A protein surface that mixes exposed hydrocarbon with charged groups poses a double problem: a partner must cover the nonpolar side chains without stripping water from charges it cannot pair. The target here, a response regulatory domain-containing protein from Actinomycetes, presents such a site, with phenylalanine, leucine and isoleucine set among acidic residues and arginines. All structures and binding outcomes described here come from computation, and none from experiment.

Target sequence: MIVDDNEGFLAVARDRLTRDGMDVVGTASSQEEALQLAEELHPDVVLVDISLGTESGFEVTRRLVHHFPDLRARVVLISTRDQDDFADLIAASPAAGFLPKNLLSARAVRDLVAPGNGC

Starting binder sequence: HLPPGEQLGEEARREARNAKLAAAIDPLHQRLLKVVDKMAPVERRMRRAAAAGVPGGGPRPDREELARLKRQARKLSKQIIALLRLDD

Predicted complex (target, then binder):
């Protein structure tokens, strides 16, 4: 599932991830929609934009993991902004990590959320 | 462990707290994004000046502005983290 209010990015991300064999089961553009779709779709991984309109992706991540504990370390924060500008927030988050939007790929996502695939 | 009636009241109280936390976090997050966005052009000017051989890594006004913006971003990040931890 991808949580982002940028429709142009959502189209690109869905295309890239689908080509690499990652099924994008849904997209959400708000915190409320993300929580509703997580309940309905039971996603294995959630990509959350740090900036979601007026809402914080850090808060969305907190709420998702609170309501769906199995999503702990299965949320990936995404942004066009520099990771170094959010390093403390990322470290305090229950997310698996952070990806720049221009480096988003199924491999990059899997490397962050599935370290157990080689453990 | 909690009686059934208390369990329902507990859930409603938890949701009200989450909504209050979101309402506090959202404006701090928007301010943080604005500060981060202001840093990008200052950093670009400083990199351009350094490439042109300007001593000190760019004009003093740009260095002072970047330091101020970094202090603001750090303060806002600490405030957001404190609010996120109240969930626990």

The 88-residue minibinder meets the site with two helices. On helix 1, Leu32, Leu33 and Val36 gather around target Phe86, His29 lies against target Ile50, Ser56 and Phe58, and Glu15 and Asp37 pair with target Arg63 and Arg81, respectively. On helix 2, Ser77, Ile80 and Ile81 cover target Leu89, while Leu84 meets target Phe58 and Arg62. Each mutant is made from, and compared with, the best design so far, called the template.

## Mutant 1: E15D

The E15D swap is predicted to be neutral. Binder Glu15 forms a salt bridge with target Arg63 and a hydrogen bond to target His67. Aspartate, one methylene shorter, keeps neither, and binder Arg14 also leaves target His66. These contacts seem to contribute little, as is common for polar pairs that compete with water. The template stays.

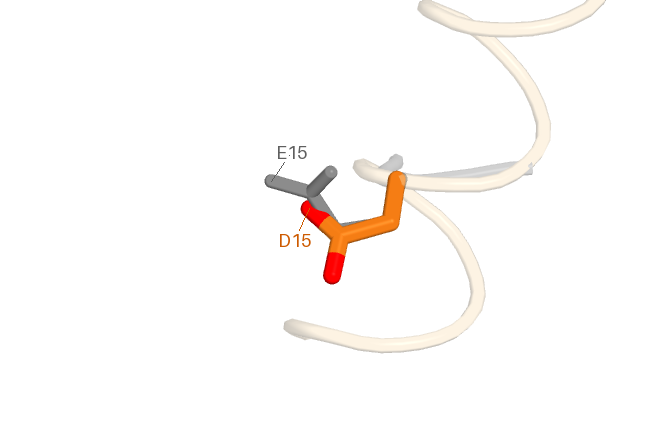
The E15D swap, with the old binder laid onto the new pose, the old side chain gray and the new one orange; target residues, blue in other close-ups, are too distant to draw. The close-ups each come from a single predicted structure, whose polar contacts are dashed; the text goes by what most predictions agree on, which may be fewer bonds.

## Mutant 2: E15K and L21H

With E15K and L21H, the design ranks about the same, and neither swap is kept. Lysine at binder position 15 gives up the links to target Arg63 and His67. Farther along helix 1, Leu21 only grazes target Arg62, and histidine merely brushes target Glu59. Tolerance of a charge reversal again suggests that position 15 is peripheral.

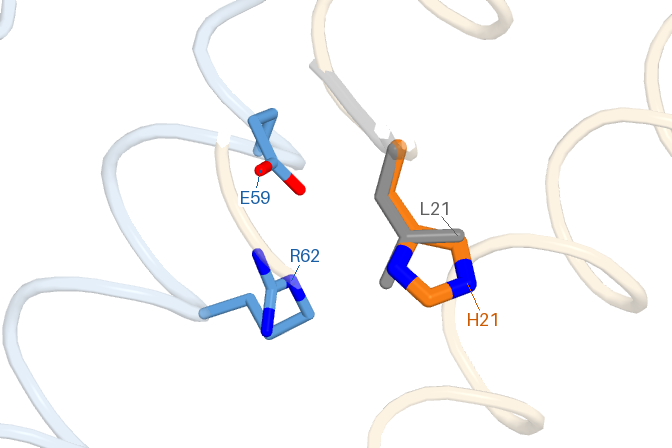
The L21H swap with target Glu59 and Arg62.

## Mutant 3: L32Y and L84K

Together, L32Y and L84K are predicted to diminish binding sharply. In the template, binder Leu32 rests on target Phe86, and binder Leu84 on target Phe58 and Arg62. The mutant cannot be placed reliably, so its contacts are unknown. A bulkier, hydroxyl-bearing ring may fit poorly at position 32, and lysine may bring positive charge onto a nonpolar patch beside an arginine. Either swap could be responsible, and both are dropped.

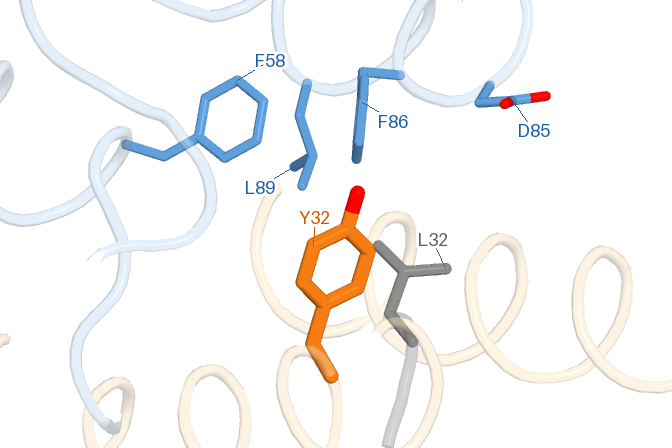
The L32Y swap with target Phe58, Asp85, Phe86 and Leu89.

## Mutant 4: A22K

The modelled interaction gets much stronger with A22K. Ala22, on binder helix 1, reaches only target Glu59. Lysine keeps that contact, extends to target Gln31 and Glu55, and forms a salt bridge with Glu55. A long chain with a positive tip probably suits this acidic patch by supplying both packing and a countercharge.

Nearby, binder Asp26 now lies against target Glu55 and hydrogen-bonds to the backbone of target Ser56, while binder Arg14 loses touch with target His66. This mutant becomes the template.

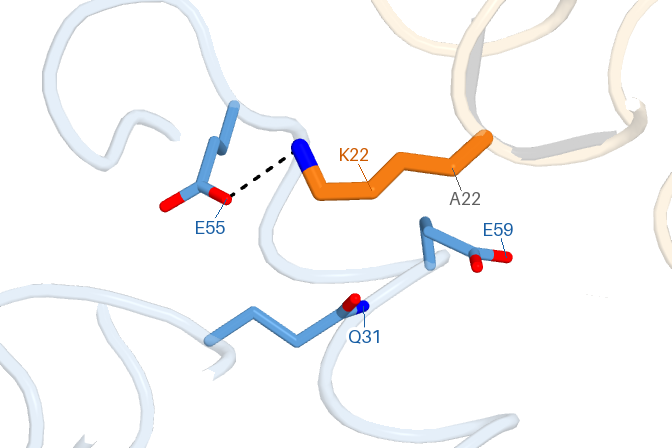
The A22K swap with target Gln31, Glu55 and Glu59.

## Mutant 5: S77L and D87K

The pair S77L and D87K is predicted to be strongly deleterious and is discarded. In the template, Ser77 of helix 2 sits against target Leu89, and Asp87 in the binder's tail forms a salt bridge with target Arg62 and a hydrogen bond to target His66. No trustworthy arrangement emerges for the mutant. Leucine may be too large for the space serine occupies, or lysine may be repelled by target Arg62, but the effects cannot be separated.

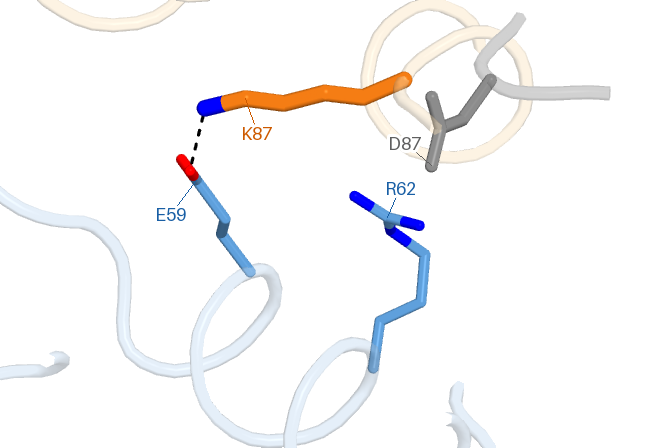
The D87K swap, with the old binder laid onto the new pose, beside target Glu59 and Arg62.

## Mutant 6: L21Y and L33E

Combining L21Y with L33E gives a mutant that ranks worse, so the template stands. Binder Tyr21, like the leucine before it, only skims target Arg62. The larger change in contacts is at binder position 33, where leucine lies against target Arg81 and Phe86. Glutamate gains a salt bridge with that arginine and a hydrogen bond to target Ser51, but leaves the aromatic ring. Binder Gln30 also loses its bond to the backbone of target Gly53. The new polar links may not repay the lost nonpolar packing, although a cost from L21Y is not excluded.

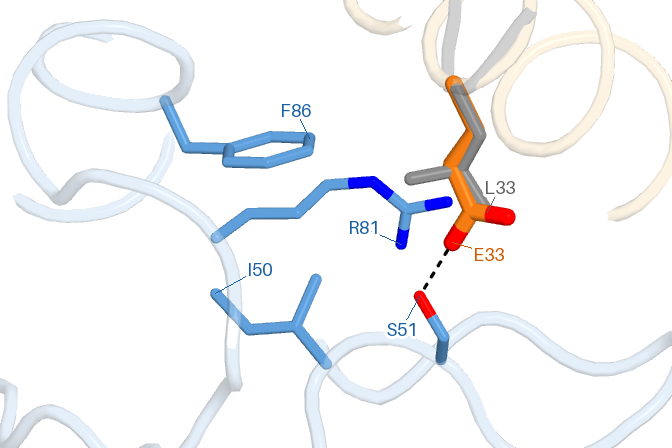
The L33E swap with target Ile50, Ser51, Arg81 and Phe86.

## Mutant 7: D26N and H29Q

The helix 1 swaps D26N and H29Q are predicted to be harmful together and are not kept. Binder Asn26 retains the contacts with target Glu55 and Ser56 while removing a negative charge from beside the glutamate. Binder Gln29 preserves the histidine's hydrogen bonds to target Ser56 and the Ile50 backbone, but no longer packs against target Ile50 or Phe58. Loss of the ring's flat surface is the likelier explanation, though neither swap is tested alone.

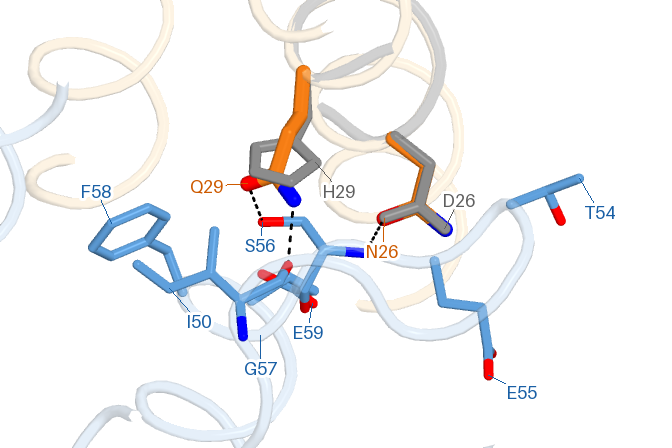
The H29Q and D26N swaps with target residues including Ile50, Glu55, Ser56 and Phe58.

## Mutant 8: D88T

D88T leaves the modelled interaction essentially unchanged. Neither aspartate nor threonine makes lasting contact with the target from this position at the very end of the binder. The template is retained.

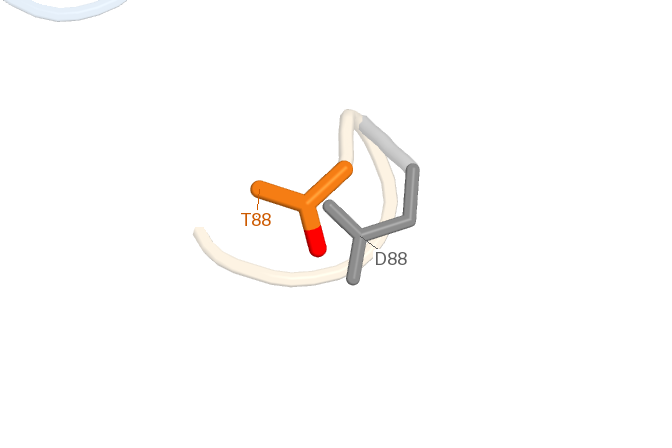
The D88T swap, with no target residue near enough to draw.

## Mutant 9: Q30A and E64R

Q30A with E64R is predicted to be harmless, but brings no gain and is not adopted. Gln30, on binder helix 1, hydrogen-bonds to the backbone of target Gly53 and touches target Thr54, whereas alanine does neither. Binder position 64, on helix 2, stays clear of the target with either charge. The glutamine's hold on this target loop appears dispensable.

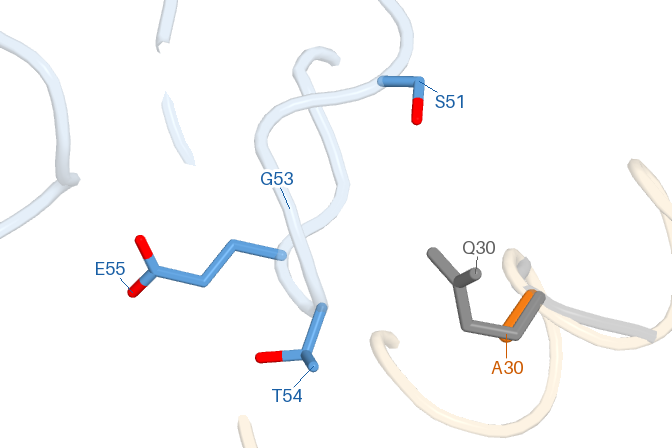
The Q30A swap with target Ser51, Gly53, Thr54 and Glu55.

## Mutant 10: Q30Y

The Q30Y mutant ranks level with the template and does not replace it. Tyrosine loses the contacts with target Gly53 and Thr54 and finds no stable alternative, while binder Leu21 settles against target Arg62. An aromatic ring apparently has little to gain at position 30.

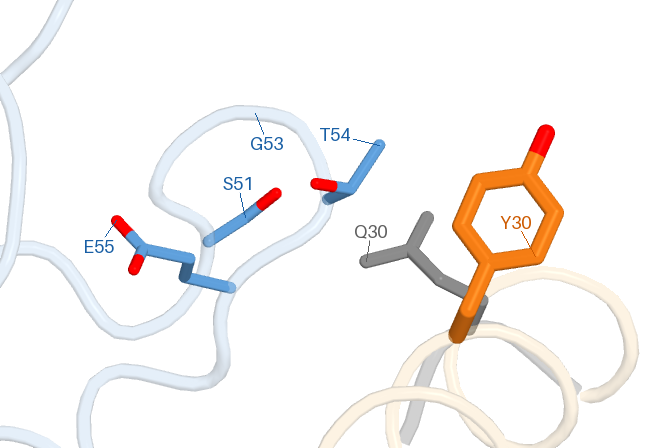
The Q30Y swap with target Ser51, Gly53, Thr54 and Glu55.

## Mutant 11: D87P

D87P is predicted to be neutral, leaving the template as it is. Proline in the binder's tail gives up the salt bridge with target Arg62 and the hydrogen bond to target His66. Binder Asp88 takes over a bond to that histidine, which may compensate. Simple loss of the aspartate is therefore unlikely to explain mutant 5.

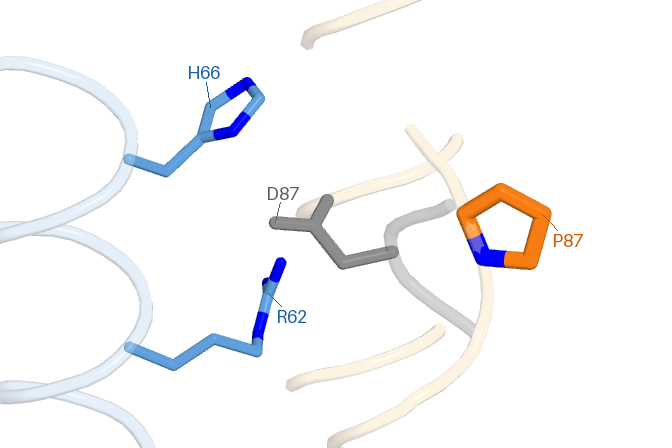
The D87P swap with target Arg62 and His66.

## Mutant 12: Q30A

On its own, Q30A ranks about the same and is not carried forward. The contacts with target Gly53 and Thr54 disappear again, now with no second swap to mask a penalty. Plausibly, the glutamine's hydrogen bond is worth little more than the bonds to water that it replaces.

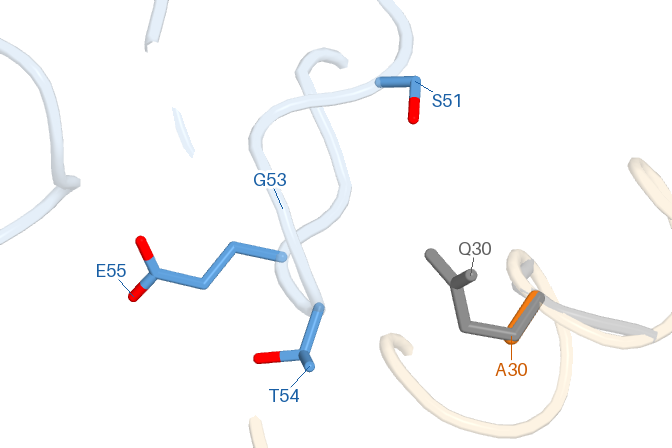
The Q30A swap beside target Ser51, Gly53, Thr54 and Glu55.

## Mutant 13: L21I and E43K

L21I and E43K together are predicted to boost binding. Binder Ile21 makes only glancing contact with target Glu59 and Arg62. Farther along helix 1, Glu43 has no stable partner, but Lys43 forms salt bridges with target Asp82 and Asp85. Binder Met39 also comes to rest on target Asp85, and binder Asp26 no longer packs against target Glu55. Matching the charge of this acidic patch is the probable source of the gain, although E43K is not isolated. Both swaps enter the template.

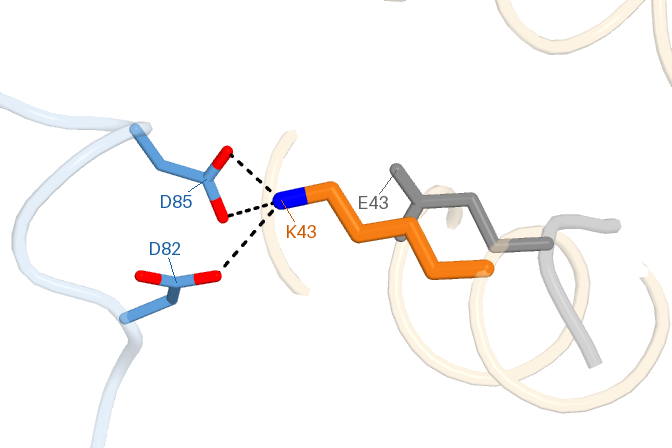
The E43K swap with target Asp82 and Asp85.

## Mutant 14: D87P and D88T

The combination of D87P and D88T is predicted to be beneficial and becomes the template. Binder Pro87 forfeits the salt bridge with target Arg62, and binder Thr88 comes only into faint contact with target Arg62 and His66. These contacts do not explain the gain. Each swap is neutral alone on the earlier template, so the effect may depend on their pairing or on the changed background.

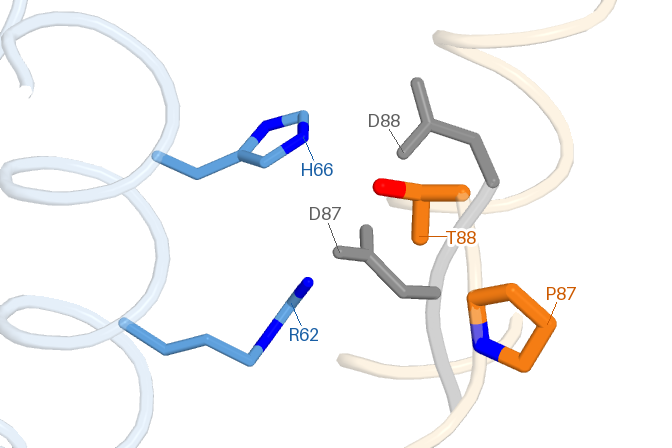
The D87P and D88T swaps with target Arg62 and His66.

## Mutant 15: L33W and M39P

With L33W and M39P, the modelled interaction gets weaker. Binder Trp33 keeps the leucine's contacts with target Arg81 and Phe86, reaches target Ile50 and Ser51, and adds a backbone hydrogen bond to the arginine. Binder Pro39, however, loses the methionine's contact with target Asp85, and binder Lys43 loses its bridge to the same residue. Binder Leu84 leaves target Glu59, while binder Asp26 bonds to the backbone of target Ser56 but presses near the like-charged target Glu55.

Proline lacks the amide hydrogen that a helix uses, so it may distort helix 1, though the bulk of tryptophan could also be at fault. Neither swap is kept.

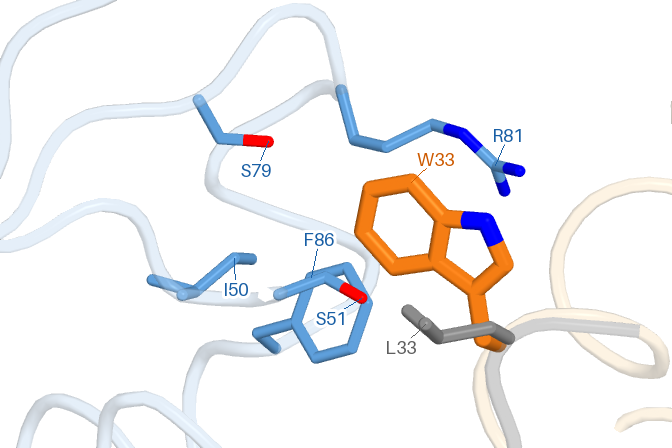
The L33W swap with target Ile50, Ser51, Ser79, Arg81 and Phe86.

## Mutant 16: G56K and R74K

G56K and R74K are jointly predicted to be neutral, and the template stays. Binder position 56 lies in a loop and engages the target as neither glycine nor lysine. On helix 2, Arg74 hardly reaches target Asp88, whereas Lys74 forms a salt bridge with it. An added ion pair thus does not guarantee a better rank.

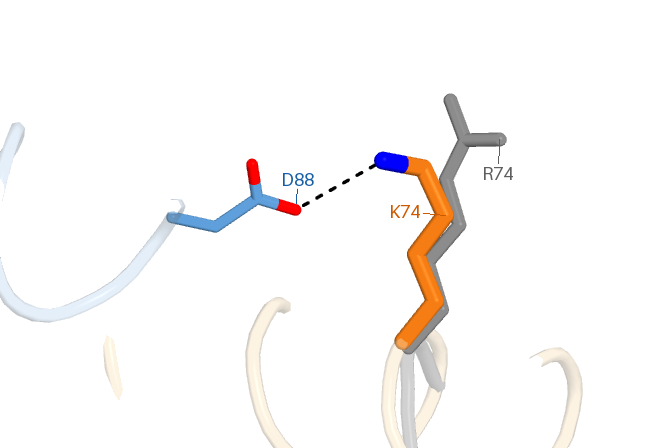
The R74K swap with target Asp88.

## What the site asks of a binder

The best design is mutant 14, which carries L21I, A22K, E43K, D87P and D88T. It ranks far better than the start, and its interface is predicted with confidence.

Final binder sequence: HLPPGEQLGEEARREARNAKIKAAIDPLHQRLLKVVDKMAPVKRRMRRAAAAGVPGGGPRPDREELARLKRQARKLSKQIIALLRLPT

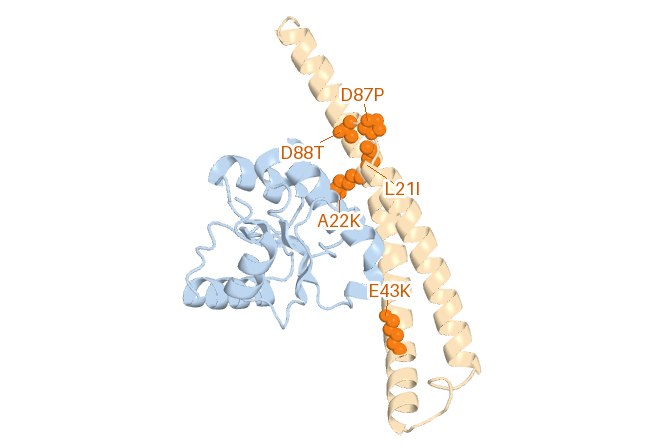
The whole final complex, with the target pale blue, the binder pale orange and the side chains that differ from the start as orange spheres.

The predictions favor a nonpolar center, with binder Leu32, Leu33 and Val36 on target Phe86, binder Ile80 and Ile81 on target Leu89, and binder Leu84 on target Phe58. Beside it, they favor binder His29, which both packs and hydrogen-bonds. Toward the target's acidic patches they favor lysine, most clearly at binder position 22 facing target Glu55, and probably at position 43 facing target Asp82 and Asp85. An uncharged Pro87 and Thr88 tail is preferred in this background, while binder positions 15 and 30 tolerate varied side chains.

The swaps to avoid are known only from pairs, so each remains a suspect: charge at binder position 33 or 84, extra bulk at 32, 33 or 77, loss of the ring at 29, lysine at 87, and proline within helix 1.